Designing a nanobody against a Methylobacteriaceae histidine kinase

The target is a histidine kinase from Methylobacteriaceae, possibly just one domain of it. The site is a helical surface where leucine, valine and alanine side chains lie among glutamates and other polar residues.

Target sequence: MSNVVPFLRRPAAPPVVVTDVVAVADDLFALLEQLELVSARAAAMGRPAREVERTVQNLLDAVTAVERALDCIGEGDEAGQAR

Starting nanobody: QVQLQESGGGLVQAGGSLRLSCAASGRTSSIFAIGWFRQAPGKEREFVATIIWKRGLTYYTDSVKGRFTISRDNAKNTVYLQMNSLKPDDTAVYYCAALLEAGGTIFDQEDYDYWGQGTQVTVSS

This is the structural model for those sequences.
Amino acid sequence: MSNVVPFLRRPAAPPVVVTDVVAVADDLFALLEQLELVSARAAAMGRPAREVERTVQNLLDAVTAVERALDCIGEGDEAGQAR
Amino acid sequence: QVQLQESGGGLVQAGGSLRLSCAASGRTSSIFAIGWFRQAPGKEREFVATIIWKRGLTYYTDSVKGRFTISRDNAKNTVYLQMNSLKPDDTAVYYCAALLEAGGTIFDQEDYDYWGQGTQVTVSS
Repeated sequence: MSNVVPFLRRPAAPPVVVTDVVAVADDLFALLEQLELVSARAAAMGRPAREVERTVQNLLDAVTAVERALDCIGEGDEAGQAR
Repeated sequence: QVQLQESGGGLVQAGGSLRLSCAASGRTSSIFAIGWFRQAPGKEREFVATIIWKRGLTYYTDSVKGRFTISRDNAKNTVYLQMNSLKPDDTAVYYCAALLEAGGTIFDQEDYDYWGQGTQVTVSS
């Protein structure tokens, strides 16, 4: 498991995760949970309505972007789906 | 295509309660959010509450917080608006609306793609 021949520069840390895809998915789910908590706090932050709505909408857009990232996981495993 | 049908409107005295229903049919898997909007006579339609279809996140306009609750019954593709402690100022036609694609603004009526016909809520003093 150890020793690689150092020929050119090497990554600083070896992989320690059996499946990087699982780790990324887990992190994205944890991020969703945090974004949802923050959006609920923002909805209650006692500021003018338009400021609250704009803040909440941006947080919701972030939730959506993370969900889209989760939907992309696994696309490279399908044969014939180049790009 | 998504079709929406409201029900549950009516006449109620101040302090009373009503529950509105919005039944969604058609391509409901495309729904991102279901919102409630209301229009009082002579006023512009305004945002009331929205629920995010998949995640169940809810948002309310300030004047209804603590009095109204939006919820979803996953088994029936139906969204409810429980309205408690009703006031005469809540008198309006209530519309449910569907926003299909993420990227629209859940607070702005012009971003919602499909609309119900509306149901009248009248709160007498």

All structures and binding effects described here come from computation rather than experiment. Numbering runs sequentially along each chain, not by an antibody scheme, and every change is in the binder.

In the starting model, the binder's CDR2 places Arg55 against target Glu36 and Glu67, and Tyr59 against target Ser39 and Val56. CDR3 runs past target Glu53, Gln57 and Thr64, and all three loops reach target Leu60.

1. R55H+L57G comes out behind the starting design in the prediction. Binder Arg55 forms salt bridges with target Glu36 and Glu67, and binder Leu57 rests against that same Glu36. Histidine is shorter and mostly neutral, and glycine has no side chain, so either change could weaken this part of CDR2. The candidate cannot be placed reliably, leaving its contacts unknown.

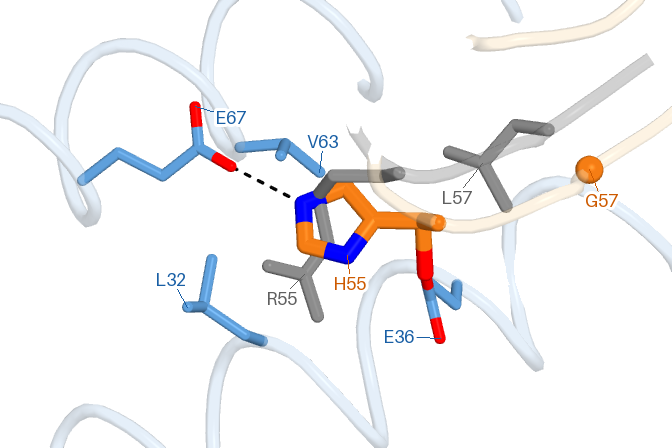
R55H+L57G near target Leu32, Glu36, Val63 and Glu67, with old side chains gray, new ones orange and target residues blue. Throughout, dashed lines are the polar contacts of just the one model drawn; the text goes by what most predictions agree on, which may be fewer bonds.

2. L57M+A102S gives a predicted gain and becomes the best design so far. Binder Met57 keeps the contact with target Glu36 and also reaches Val63. In CDR3, Ser102 gives up alanine's contacts with target Thr64 and Arg68, while binder Tyr59 trades its hydrogen bond to target Ser39 for packing. The longer, flexible methionine may fit better, but neither change is tested alone.

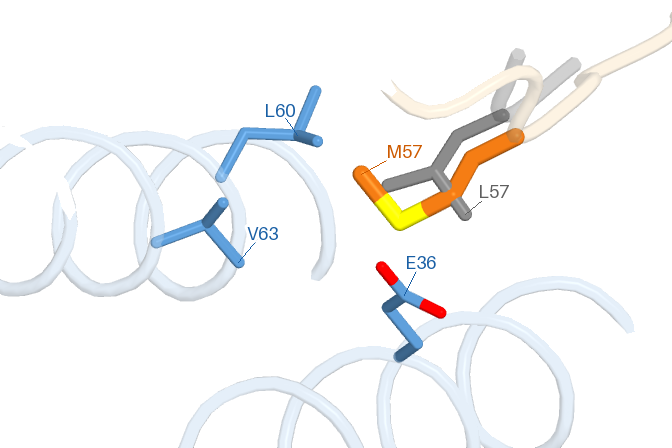
L57M beside target Glu36, Leu60 and Val63.

3. With R55V+F107Y, predicted affinity decreases sharply. Valine cannot reproduce the salt bridges from binder Arg55 to the target glutamates. Tyrosine adds a hydroxyl to a CDR3 ring that lies against target Glu53 and Val56. No dependable binding arrangement emerges, and the two effects cannot be separated.

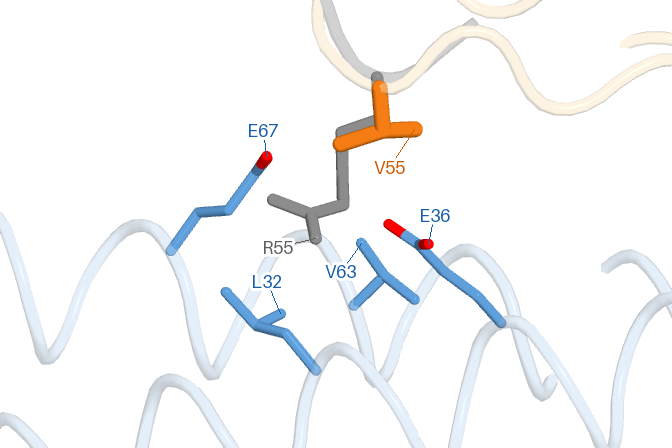
R55V laid onto the earlier design's pose, with target Leu32, Glu36, Val63 and Glu67.

4. R55N alone is a large predicted loss. Binder Arg55 touches target Leu32 and pairs with Glu36 and Glu67, whereas asparagine only grazes target Glu36, Val63 and Glu67. Binder Lys54 picks up target Glu67, but binder Met57 and Tyr59 lose their packing with target Val63 and Ser39, respectively. This acidic patch appears to need arginine's reach and positive charge.

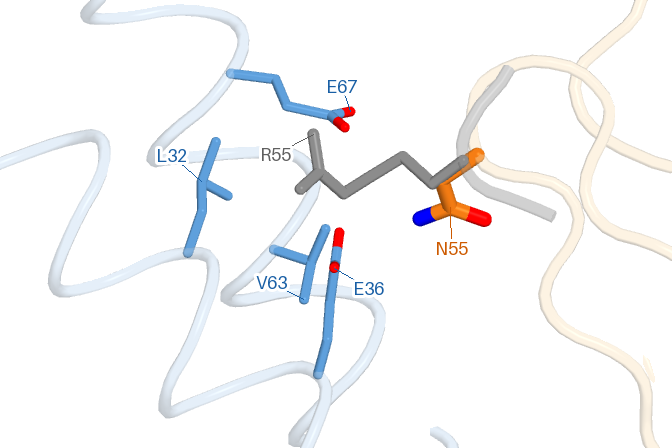
R55N among target Leu32, Glu36, Val63 and Glu67.

5. Y59F is a better predicted binder and is carried forward. The CDR2 ring still covers target Ser39, Ala43 and Val56 and now meets Leu60, although binder Met57 lets go of target Val63. The tyrosine hydroxyl has no hydrogen bond to target Ser39 in the preceding best design, so removing it plausibly avoids burying an unpaired polar group on a largely nonpolar surface.

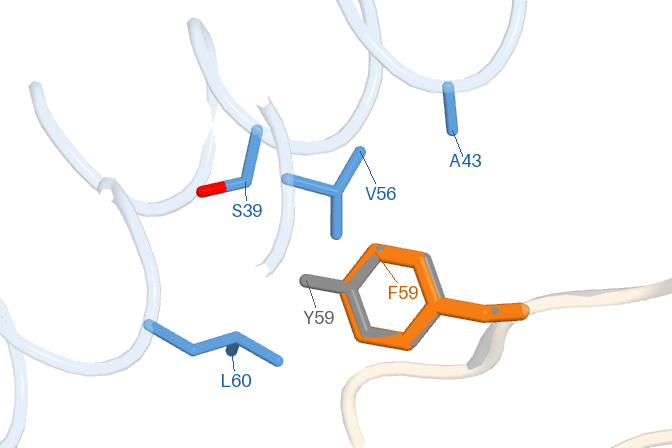
Y59F with target Ser39, Ala43, Val56 and Leu60.

6. Predicted affinity increases with F32Y+I106V, and both changes stay. In CDR1, Tyr32 brushes target Leu60 and Thr64, where phenylalanine brushes only the latter. In CDR3, Val106 retains the backbone hydrogen bond to target Gln57 but loses isoleucine's packing against target Leu60. These contacts do not explain the gain.

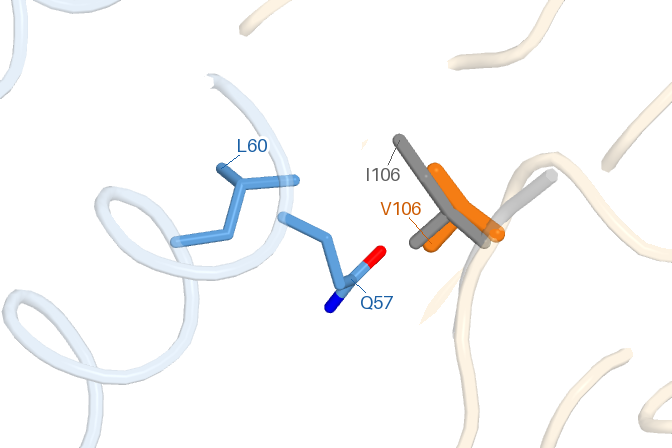
I106V next to target Gln57 and Leu60.

7. F107V scores far below the best design so far in the prediction. Binder Phe107 lies across target Glu53 and Val56, and with valine the model finds no convincing placement. A short, branched side chain probably cannot cover the same surface, so being hydrophobic seems insufficient here.

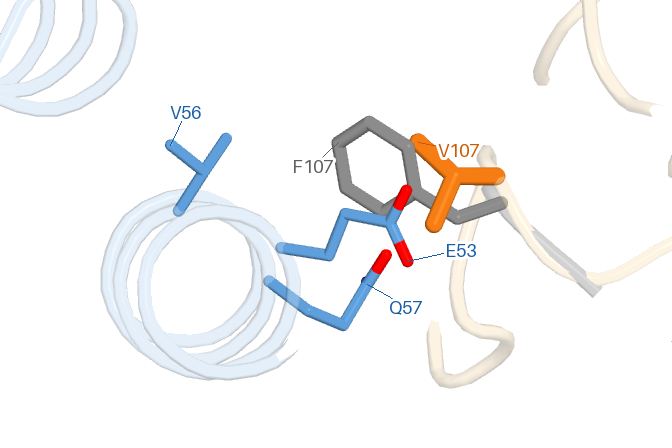
F107V superimposed on the earlier design's pose, with target Glu53, Val56 and Gln57.

8. T105R+D111E leaves predicted affinity about the same and is not kept. Binder Arg105 still leans on target Gln57 but lacks threonine's hydrogen bond to it. Binder position 111, also in CDR3, makes no lasting target contact with either acidic side chain.

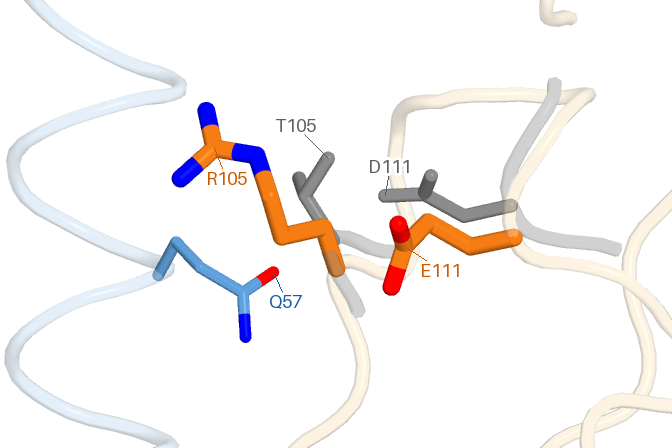
T105R+D111E, with target Gln57.

9. M57H+F107N is a much poorer predicted binder, with no trustworthy bound structure. The changes replace binder Met57, which touches target Glu36 and Leu60, and binder Phe107, which covers target Glu53 and Val56. Both replacements are more polar and probably pack less well. Given candidate 7, losing the phenyl ring might be enough, so histidine's share is unclear.

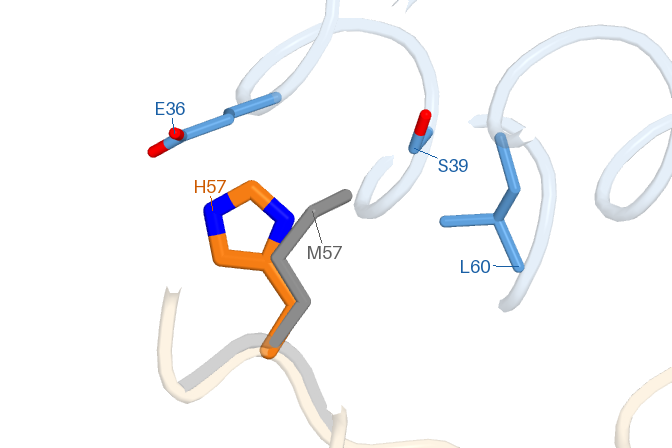
M57H laid onto the earlier design's pose, near target Glu36, Ser39 and Leu60.

10. F59L+F107M comes out far behind in the prediction. Both binder phenylalanines touch target Val56, with Phe59 extending to target Ser39, Ala43 and Leu60. Leucine and methionine remain nonpolar, yet the candidate has no reliable pose. That suggests the broad, flat shape of one or both rings matters.

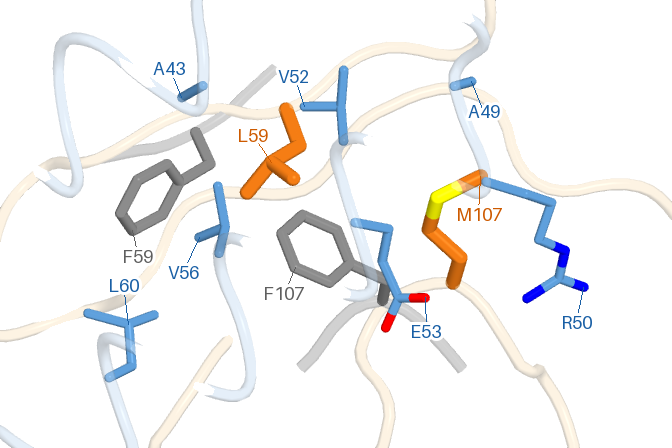
F59L+F107M with target residues including Ala43, Glu53, Val56 and Leu60.

11. T105R by itself is roughly level in the prediction, so threonine stays. Arginine again keeps the packing with target Gln57 without the hydrogen bond, and binder Val106 gains contact with target Leu60. Together with candidate 8, this implies that the bond from binder Thr105 is either worth little or readily offset.

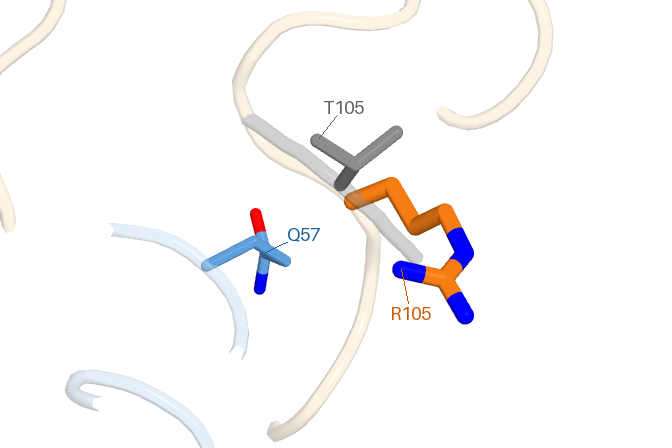
T105R beside target Gln57.

12. D108E makes no clear difference to predicted affinity and is set aside. The longer CDR3 side chain forms a salt bridge with target Arg50 but, like aspartate, sits close to the negative charge of target Glu53. Persistent repulsion, or the cost of taking charged groups out of water, may limit what the new pairing is worth.

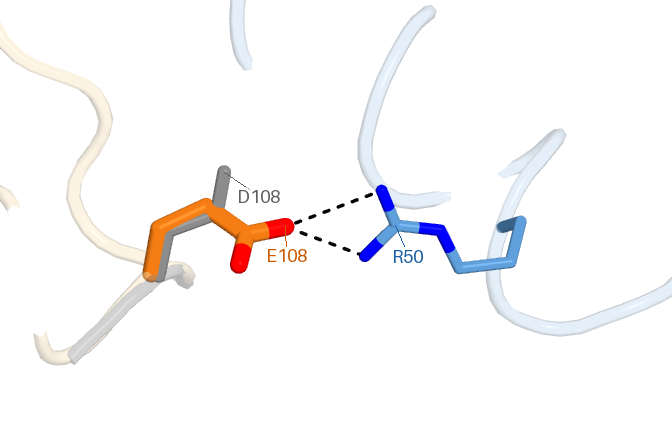
D108E with target Arg50.

13. Q109E is essentially a predicted tie, and the best design so far stands. Neither glutamine nor glutamate at this CDR3 position holds a contact with the target, which is consistent with the added charge having little effect.

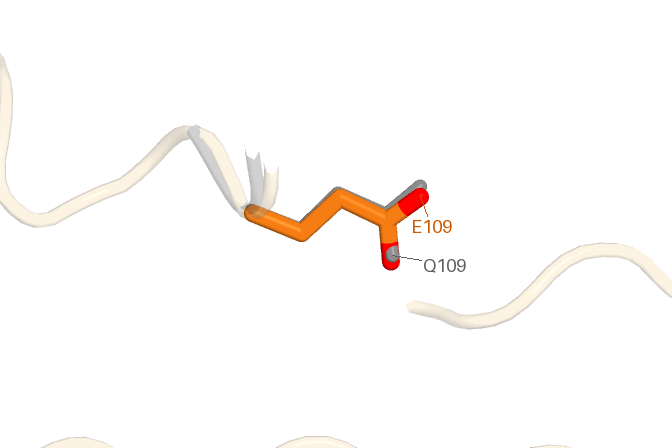
Q109E, with no target residue close enough to draw.

14. Predicted affinity decreases steeply with I52V+R55Q. In CDR2, Val52 preserves isoleucine's contact with target Leu60. Binder Gln55 packs against target Glu36 and Val63, but arginine's salt bridges and its contact with target Leu32 are gone. Added packing between binder Phe107 and target Gln57 does not compensate. In light of R55N, the lost charge is the likelier cause, though valine may contribute.

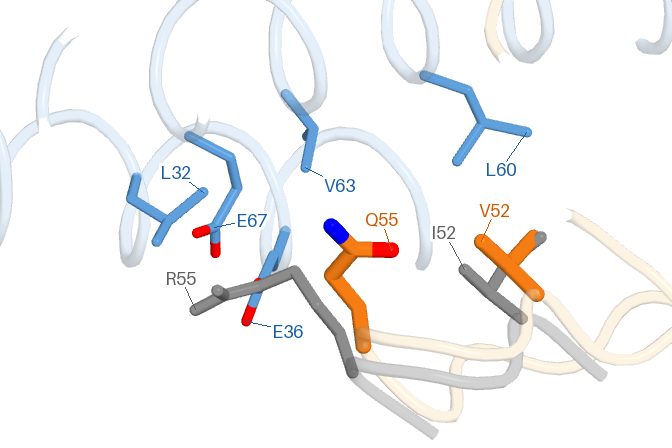
I52V+R55Q with target Leu32, Glu36, Leu60, Val63 and Glu67.

15. Y32H+F59Y brings a predicted loss. Binder His32 keeps a faint contact with target Thr64 but drops the one with Leu60, which binder Val106 now touches. Binder Tyr59 meets the same target residues as phenylalanine, Leu60 included, so merely reaching that leucine is unlikely to explain candidate 5. A penalty for the hydroxyl fits both results, although histidine could also cost something.

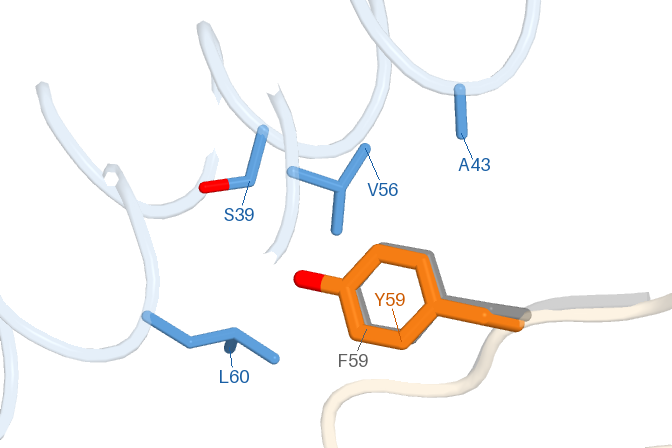
F59Y against target Ser39, Ala43, Val56 and Leu60.

16. I52W+G104S falls far behind in the prediction, and its placement is uncertain. Binder Ile52 sits against target Leu60, where tryptophan may be too bulky. Binder Gly104 makes a backbone hydrogen bond to target Gln57, and adding a side chain could distort that stretch of CDR3. Either change, or both, could be responsible.

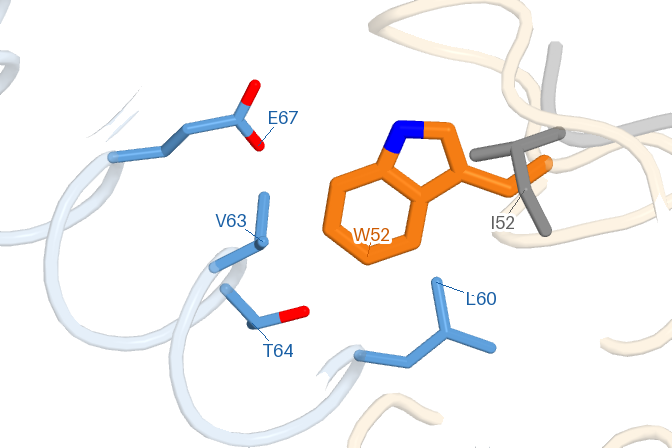
I52W near target Leu60, Val63, Thr64 and Glu67.

17. M57L+F59Y, which restores two starting residues, is a poorer predicted binder. Binder Leu57 holds on to target Glu36 but lacks methionine's contact with target Leu60, while the ring at binder position 59 keeps its neighbors. Shorter reach and the returning hydroxyl are both plausible costs, in line with candidates 2 and 5.

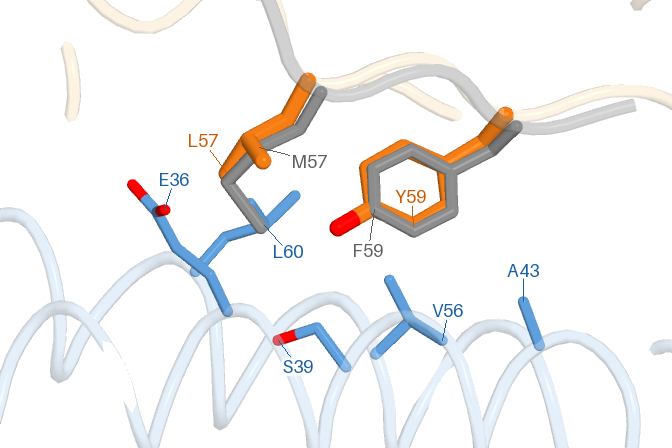
M57L+F59Y with target Glu36, Ser39, Ala43, Val56 and Leu60.

18. Y32M+F59A produces a large predicted loss. Binder Ala59 loses all of the ring's packing with target Ser39, Ala43, Val56 and Leu60, and binder Met32 only skims target Thr64. Binder Met57 gains target Val63 and binder Asp108 is no longer close to target Glu53, but neither makes up the difference. Since binder Tyr32 is peripheral, the missing ring at 59 is the more probable cause.

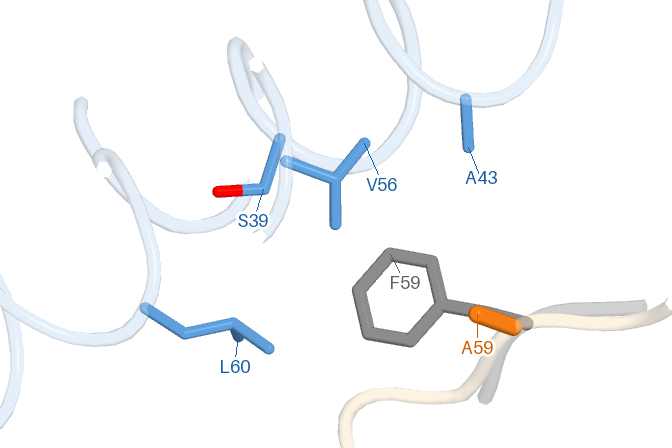
F59A beside target Ser39, Ala43, Val56 and Leu60.

The best design overall is candidate 6, carrying F32Y+L57M+Y59F+A102S+I106V. It comes out far ahead of the start in the prediction, with moderate confidence in the modelled interface.

Final sequence: QVQLQESGGGLVQAGGSLRLSCAASGRTSSIYAIGWFRQAPGKEREFVATIIWKRGMTFYTDSVKGRFTISRDNAKNTVYLQMNSLKPDDTAVYYCAALLESGGTVFDQEDYDYWGQGTQVTVSS

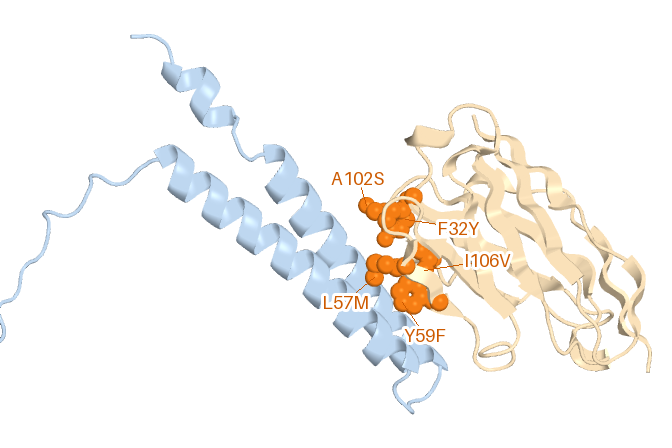
The whole final complex, with the target pale blue, the binder pale orange and side chains that differ from the start as orange spheres.

The predictions favor a binder that pairs a long positive side chain with broad nonpolar packing. The clearest evidence is for binder Arg55 between target Glu36 and Glu67, binder Phe107 over target Glu53 and Val56, and binder Phe59 across target Ser39, Ala43, Val56 and Leu60. Binder Ile52 and Met57 add aliphatic packing around target Leu60, though neither position is varied alone.

Around this core, the backbones of binder Gly104 and Val106 hydrogen bond to target Gln57, and framework Lys65 bonds to the backbone of target Ala43. Binder Ser102 touches target Thr64 and bonds to Arg68 in the final model, but not when first introduced, so its role is less certain. The changes tried at binder positions 105, 108, 109 and 111 are tolerated without predicted benefit.

The predictions argue against shorter, neutral residues at binder position 55, against giving up the rings at 59 and 107, and more mildly against a hydroxyl at 59. They also disfavor combining a bulky residue at 52 with a side chain at 104.